Target, a ProQ/FINO family protein from an unclassified Thiothrix (possibly a single domain of it): MRYTFCMDKKRPILTLKRTRTSDTPVTVPVAEPSVEATTAKQEASRLSDQASCQLAEWLGEHSAVWRDFLPLRIGVIEDVYALLAVHGVQERWSKRVIHKTLRWHTSRTRYWERLMQGGVRFGLDGQVSGMVTARQRHTARQAMRGRQHWL

Starting design, an 80-residue minibinder: EKNFGDLSPEEWEKYFKIFYEMYEELLKSPDEDGKPISEKKLRKYFEYFVEAFEENGSESFEDLFWDFLQFIEILDDEDE

Modelled complex:
């Protein structure tokens, strides 16, 4: 068990329990802990996940907006870079890790529920920047229903 | 034009077309008119989607698409 726990990004448990129907969609089985055959690629993936977990925790320590899952402003990746630069760690995480971290955060049910409430979007420093549009609320609702359809 | 990993150009275009159709369906909101997005921008988003798919090998294409939507919403499209 490993580090995907640090984020609880999606519904990992749900994936486990649906095995009755078929874990078949596993065209690429989670790099099953097969010996060390494709170990280099699997290890790279695990290191990437670990880095994303570290970044997510770090962002939560430095931004109440991130910590509280408030709707993020369009272009918030620039806020991430700016925050990293202010703390002198701009080289610590790659763009790929930053994208993965944003993708994980914005795909959480808590984030989708917050988007469905609507309202304004925030930069990481708390500034208001933009709004959640009616279409964006609808998209979040569709995403939540799509993920829940297996229930 | 660009091959991605194990996908032939034909497979790439096939999956891009599916991605495009799913995205276009989302733009059709009953409450407001969707603005068209350029094919160039959609192909850029699809490249990010394929990258995410390679990193999340256990998810289906459709499940990943739902997870991916909120991510691309917050991307700043500064290319134009």

The site was mostly helical and rich in basic residues. At the start, the binder's second helix lay against target R96, H99 and R103. Its third helix ran from the target's W112, L115 and T139 to a loop around G75, and a binder loop reached target R135.

All structures here were computed, and every statement about binding rests on a prediction for the interface, with nothing measured. Each step was made on the reference, meaning the best design so far, and compared with it. Changes always refer to binder residues.

## Step 1: G34E, Y48H, S58T, I74M

With G34E, Y48H, S58T and I74M, predicted binding was weaker. The new loop glutamate formed a salt bridge with target R135, and M74 in helix 3 reached target T106. H48 kept the contact with target H99, while T58 stayed off the interface. The binder shifted, however, and its E55 lost salt bridges to target R96 and R103, which may have outweighed the gains.

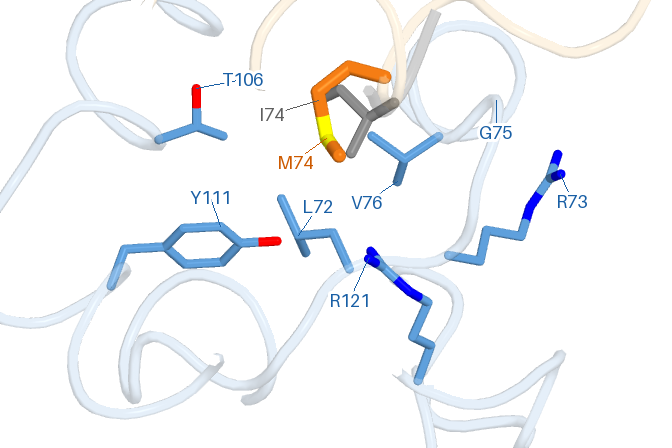
I74M near target L72, V76 and T106, with the old side chain gray, the new one orange and target residues blue. These views use one predicted model apiece and draw its polar contacts as dashes; the text counts only contacts that most of the models share.

## Step 2: L26I, A52T, E55Q

L26I, A52T and E55Q made predicted binding much weaker, and the binder could not be placed reliably. In the reference, A52 in helix 2 had rested on target R103, and loop residue E55 had paired with target R96 and R103. Glutamine removed that charge, and branched side chains at 26 and 52 may have suited their helices poorly.

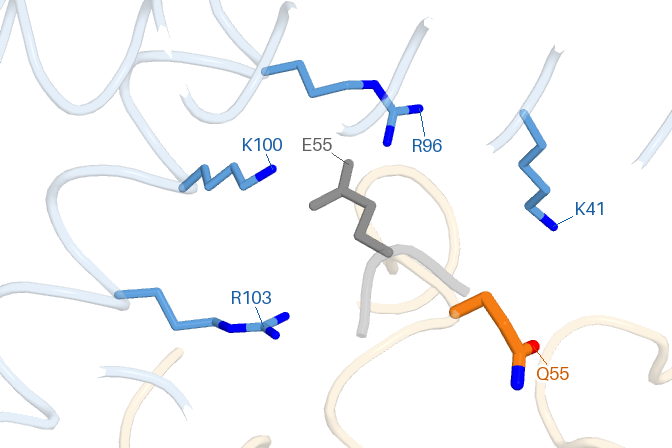
E55Q with target R96, K100 and R103.

## Step 3: L26I, L27I, E54S

The combination of L26I, L27I and E54S gave much weaker predicted binding. In helix 1, I26 only grazed the target, as leucine had, and I27 made firmer contact with target R135. Position 54 had no lasting contact before or after. The binder moved and its D67 lost a salt bridge to target K10, but these small differences hardly explained so large a drop.

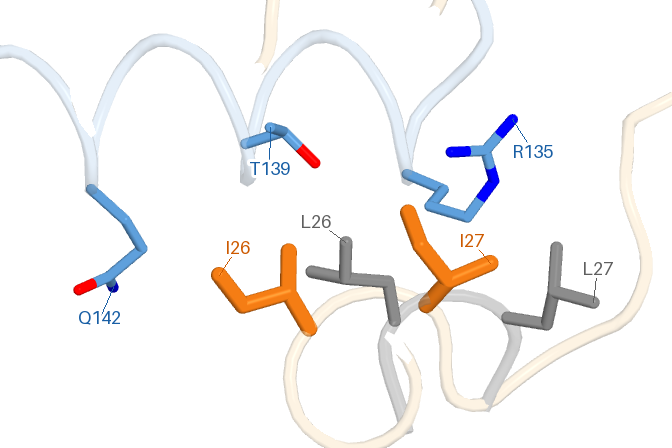
L26I and L27I beside target R135, T139 and Q142.

## Step 4: E32I, D76N

After E32I and D76N, predicted binding fell sharply and no dependable pose emerged. Both changes removed a negative charge from a binder loop. E32 had lain against target R135, and D76 had brushed the target's I74 and G75. Acids plausibly suited this basic surface better, though the two effects could not be separated.

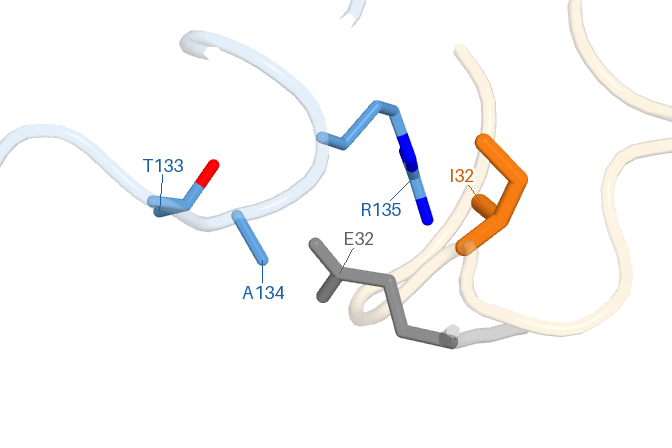
E32I near target A134 and R135, with the variant laid onto the earlier design's pose.

## Step 5: E51Y, D63F, D67L, I74Y

E51Y, D63F, D67L and I74Y together left predicted binding far weaker, with the binder's placement uncertain. Binder E51 had formed a salt bridge with target R96, D63 with R147, and D67 with K10 and R147. Nonpolar or aromatic side chains could not replace those pairings, and tyrosine at 74 may have crowded the space by target L72 and V76.

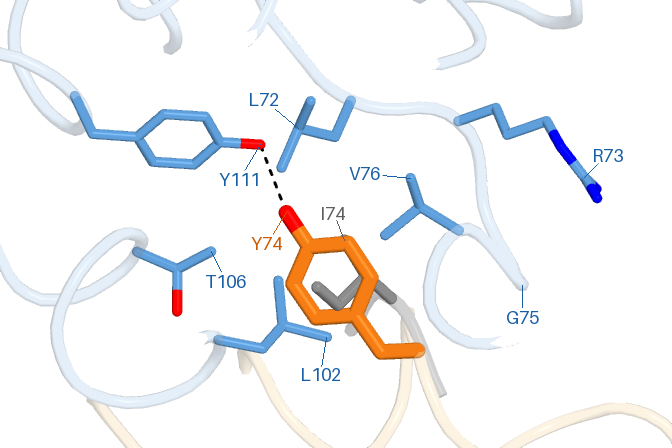
I74Y among target L72, G75 and V76.

## Step 6: P30F

P30F alone strengthened predicted binding and became the reference. The proline in helix 1 had made no lasting contact, whereas phenylalanine settled against target A134, R135 and H138. An aromatic ring suits the flat faces of arginine and histidine, which probably helped here. As the pose shifted, binder L26 and L27 also closed onto R135, while salt bridges to target R96 and K10 were lost.

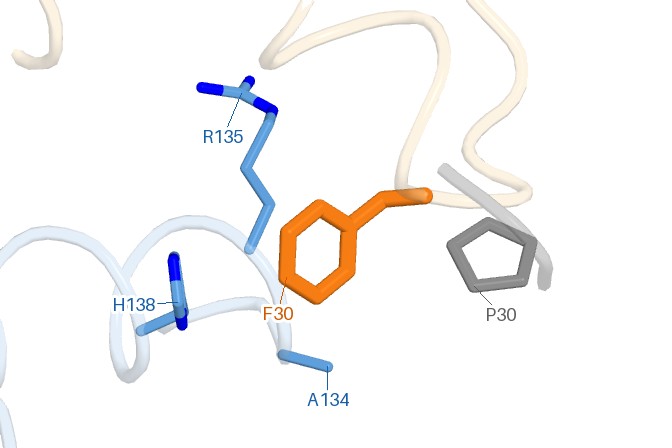
P30F against target A134, R135 and H138, with the old binder laid onto the new pose.

## Step 7: F4Q, L27E, F53A, E62Q

For F4Q, L27E, F53A and E62Q, predicted binding was weaker. Glutamate at 27 only skimmed target R135, where leucine had packed, so an opposite charge did not guarantee a salt bridge. Alanine at loop position 53 gave up the ring's contact with target L16. Positions 4 and 62 had no stable contacts either way, leaving lost packing as one possible cause.

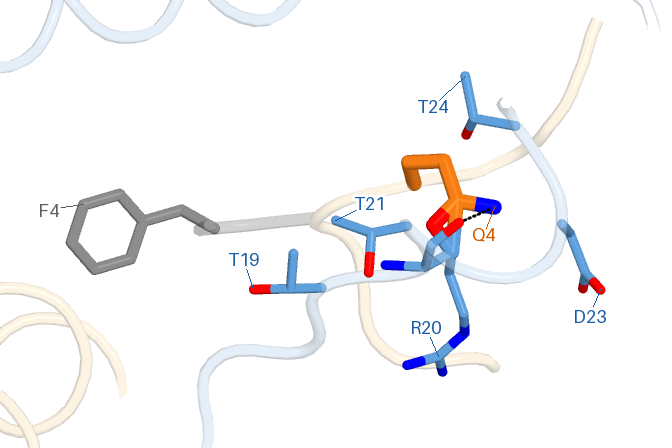
F4Q near target T19, R20 and T21, with the old binder laid onto the new pose.

## Step 8: F30W, Y48N, F53Y, E73I

F30W, Y48N, F53Y and E73I produced far weaker predicted binding and no trustworthy model of the complex. In the reference, E73 of helix 3 had paired with target R135 and hydrogen-bonded to T139, neither of which an isoleucine side chain can do. Asparagine also removed the ring that lay on target H99. Whether the larger rings at 30 and 53 were tolerated remained unknown.

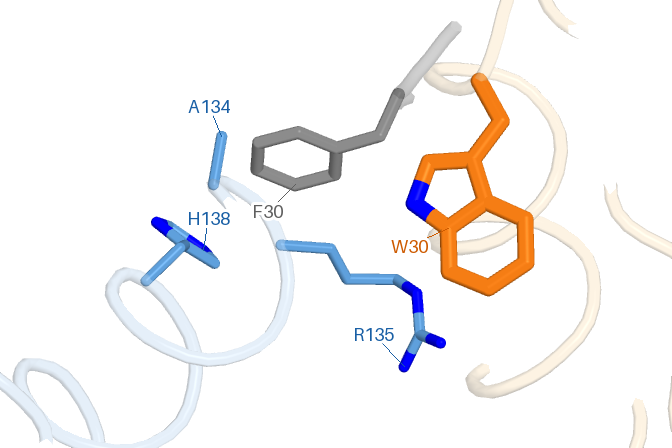
F30W by target A134, R135 and H138, with the variant laid onto the earlier design's pose.

## Step 9: F4E

On its own, F4E weakened predicted binding. The phenylalanine, in the binder's opening loop, had no regular target contact, and glutamate came only fleetingly near target K41. The pose shifted, but the contacts offered no explanation. The ring may have supported the binder's own fold.

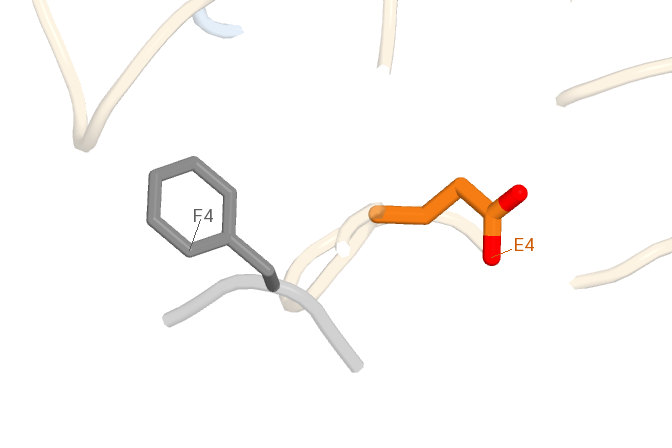
F4E, with the old binder laid onto the new pose and no target residue close enough to draw.

## Step 10: P36G, Q70M

Predicted binding with P36G and Q70M was stronger, and both were carried forward. Glutamine at 70, in helix 3, had hydrogen-bonded to target T139. Methionine traded those bonds for packing against target W112, L115, T139 and A140, a largely nonpolar pocket that suits a flexible hydrophobic chain. The binder also shifted, bringing its F49 onto target R103. Loop position 36 stayed clear of the target, though glycine could have contributed indirectly.

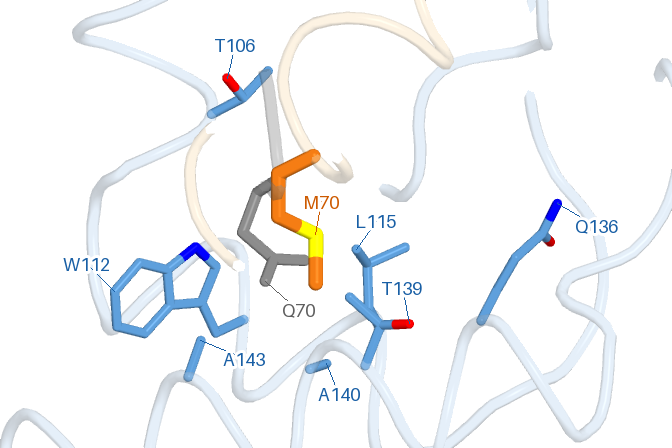
Q70M among target W112, L115, T139 and A140.

## Step 11: L26Q, L27I, E54V, E55F

L26Q, L27I, E54V and E55F left predicted binding much weaker. Both helix 1 positions loosened their hold on target R135. Valine at 54 lost the glutamate's salt bridge to target K100 and its packing on W104, while position 55 made no lasting contact in either form. Two separate parts of the interface thus thinned at once, which probably accounted for the decline.

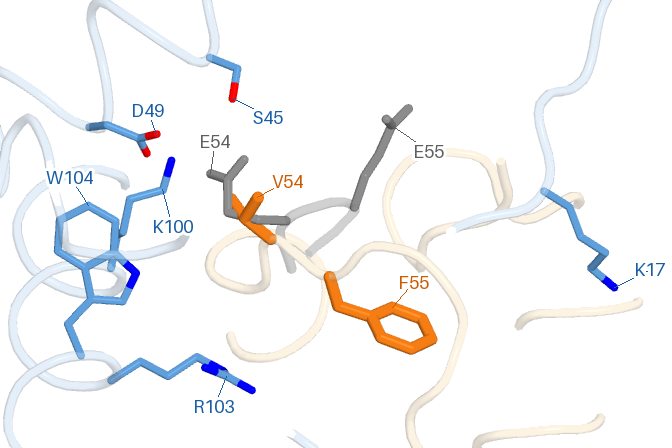
E54V and E55F near target K100, R103 and W104.

## Step 12: F49Y, A52S, E54D

F49Y, A52S and E54D gave stronger predicted binding and formed the next reference. In helix 2, Y49 still lay on target R103, and S52 added hydrogen bonding to that arginine while keeping alanine's packing. D54 kept the salt bridge to target K100 and now met S45 and hydrogen-bonded to S48, although it remained near the like charge of target D49. Short polar side chains appeared to fit this patch, but no single change could be credited.

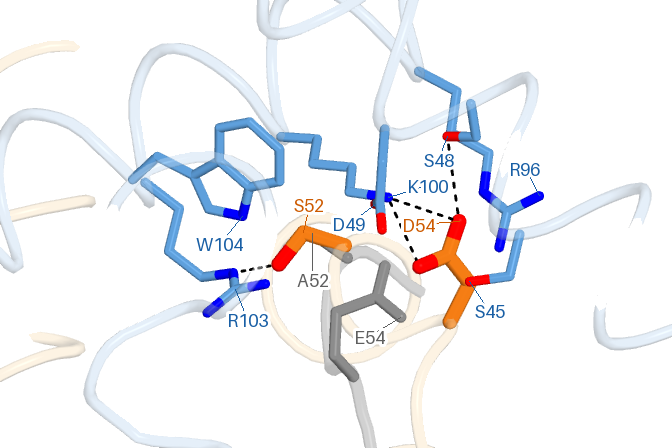
E54D and A52S with target S45, S48, K100 and R103.

## Step 13: D77I

With D77I, predicted binding was weaker. Neither side chain, in the binder's final loop, held a contact with the target. Elsewhere, binder S52 moved its packing from target K100 to H99. The contacts did not account for the result, though losing a negative charge near a basic target might have mattered.

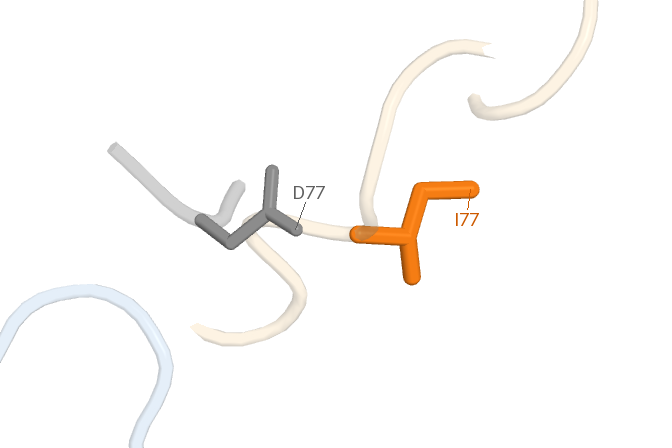
D77I, with the old binder laid onto the new pose and no target residue within drawing range.

## Step 14: F53M, D67K, L69V, I74A

F53M, D67K, L69V and I74A strengthened predicted binding, and all were kept. M53 and V69 preserved contacts with target R103 and T139, respectively. Position 67 moved from target S107 to W112, whose ring can accommodate lysine's long chain. A74 shed isoleucine's packing on target L72, V76, L102 and T106, yet kept its backbone hydrogen bonds to target V76 and I77. The smaller residues may have let helix 3 settle better as the pose shifted, but the contacts showed no clear cause.

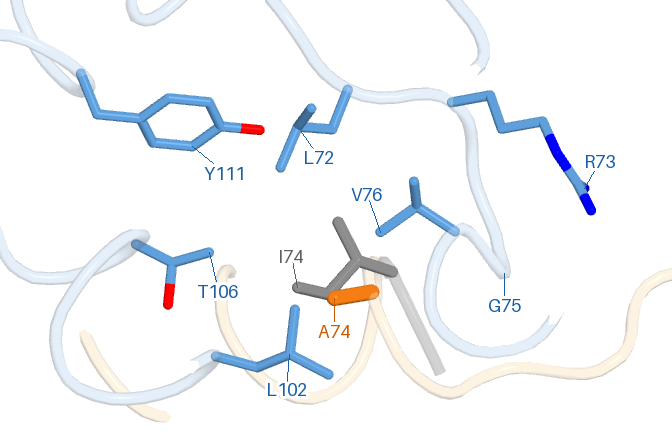
I74A with target L72, V76, L102 and T106.

## Step 15: E1T, E32D, S52Q, E55R

Under E1T, E32D, S52Q and E55R, predicted binding became far weaker and the binder took a different pose. Binder E32 had paired with target R135, while S52 and E55 had held R103. None of the replacements kept a target contact, and position 1 had none to lose. Arginine at 55 may have been repelled by R103, and glutamine may have been too long for position 52.

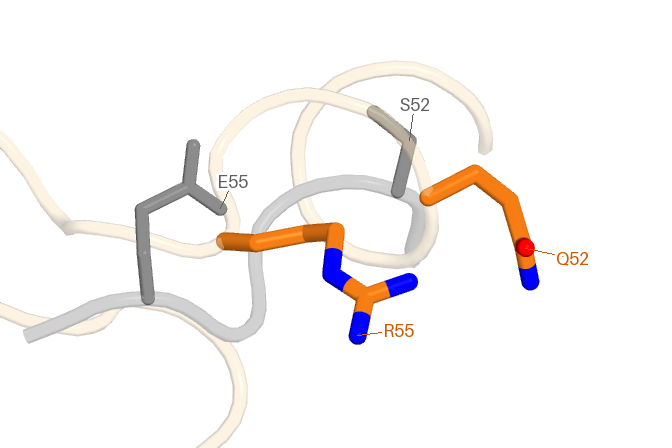
S52Q and E55R, with the old binder laid onto the new pose and no target residue near enough to show.

## Step 16: E51D, W66L

E51D and W66L left predicted binding about the same, so the reference stood. D51 retained the backbone hydrogen bond to target R96. In helix 3, leucine at 66 still covered target T139, Q142 and A143, losing H138, and binder F71 gained contact with target L102. A smaller hydrophobic residue seemed adequate at 66, at least in this pairing.

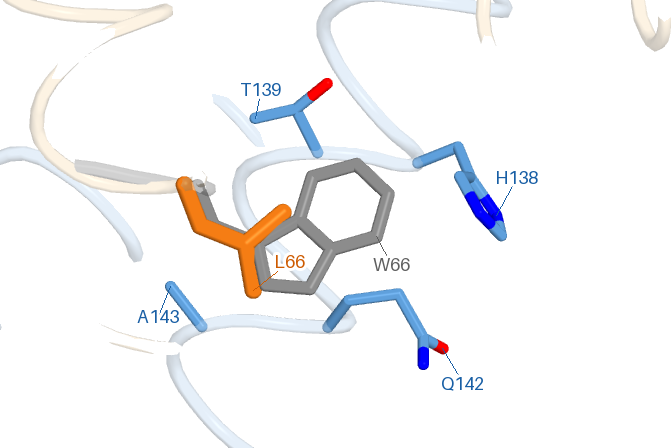
W66L against target H138, T139, Q142 and A143.

## Step 17: Y48H, E55L, E62Y, A74E

Predicted binding for Y48H, E55L, E62Y and A74E was much weaker, in a different pose. H48 and L55 lost the contacts with target H99 and R103. Y62 now lay on target T109, W112 and A143, and E74 left its backbone bonds with target V76 and I77 to pair with R11. These new contacts belonged to the displaced binder and said little about the original site.

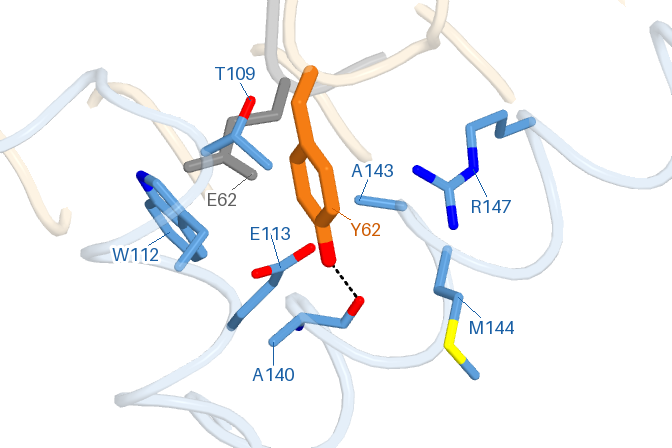
E62Y near target T109, W112 and A143, with the old binder laid onto the new pose.

## Step 18: E32Y, E51Q, S52N, E59M

E32Y, E51Q, S52N and E59M greatly weakened predicted binding, and the binder again docked differently. Y32 lost the salt bridge to target R135, Q51 the bond to R96, and N52 the bonds to R103. M59 stayed by target W150, now through a backbone hydrogen bond. Removing three acids while enlarging position 52 probably undermined the fit to the basic surface.

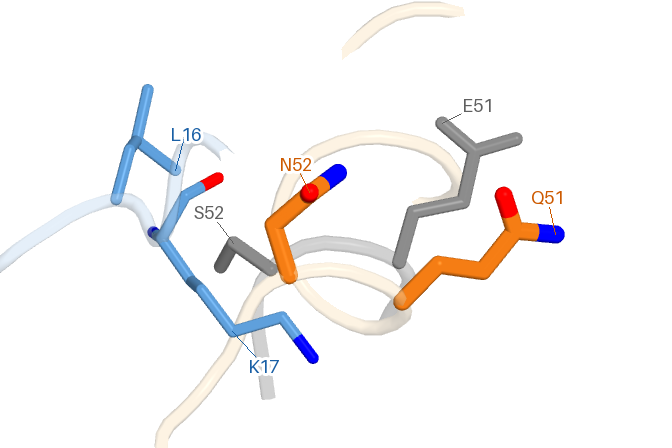
S52N and E51Q near target L16 and K17, with the old binder laid onto the new pose.

## Step 19: L75M, D76Y, D77I

With L75M, D76Y and D77I, predicted binding was far weaker despite added local packing. M75, at the end of helix 3, met the target's I77 and H99, Y76 met the target's I74, and the new isoleucine met the target's I77 and E78. However, position 76 lost its backbone bond to target G75, and the shifted binder lost F30's contacts with target A134 and H138. The tail may have gained its contacts at the expense of helix 1.

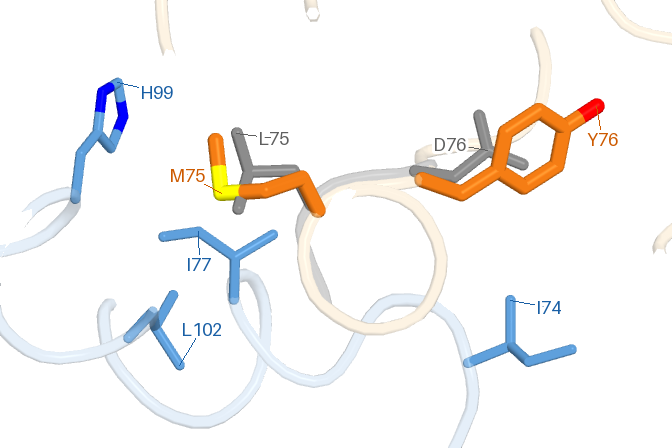
L75M and D76Y with target I74, I77, H99 and L102.

The best design overall came from step 14 and carried P30F, P36G, F49Y, A52S, F53M, E54D, D67K, L69V, Q70M and I74A. Its predicted binding was far stronger than that of the start, and its interface was modelled with confidence.

Final design: EKNFGDLSPEEWEKYFKIFYEMYEELLKSFDEDGKGISEKKLRKYFEYYVESMDENGSESFEDLFWKFVMFIEALDDEDE

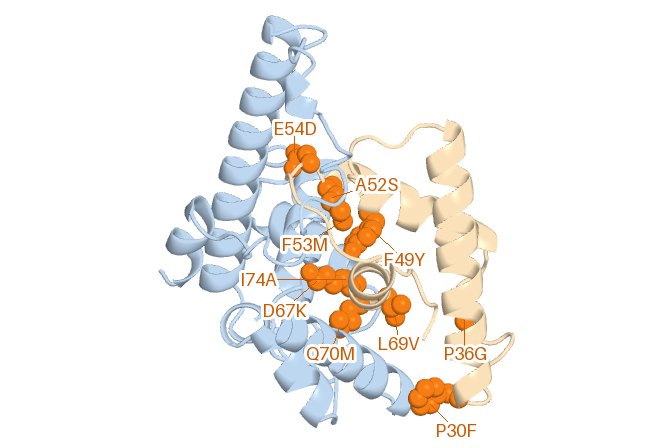
The whole final complex, with the target pale blue, the binder pale orange and side chains that differ from the start as orange spheres.

On this target, the predictions favored a binder that held three areas together. At target A134, R135 and H138, they favored phenylalanine at binder position 30, the only gain traced to a single change, supported by leucines at 26 and 27 and glutamate at 32. Along target R96, H99, K100 and R103, they favored aromatic rings at 48, 49 and 71, a small polar residue at 52, and acids at 54 and 55. Around target W112, L115 and T139, they favored methionine at 70 and hydrophobic residues at 66 and 69, with lysine at 67 lying on W112. Beyond these, binder E73, A74 and D76 bonded to the target's backbone from G75 to I77, and alanine was enough at 74.

The predictions disfavored replacing the glutamates at 32 and 55, putting residues larger than serine at 52, and exchanging acids for hydrophobic side chains, although most of that evidence came from combined changes. F4E and D77I each weakened predicted binding alone, so even positions without steady target contacts were not free to vary.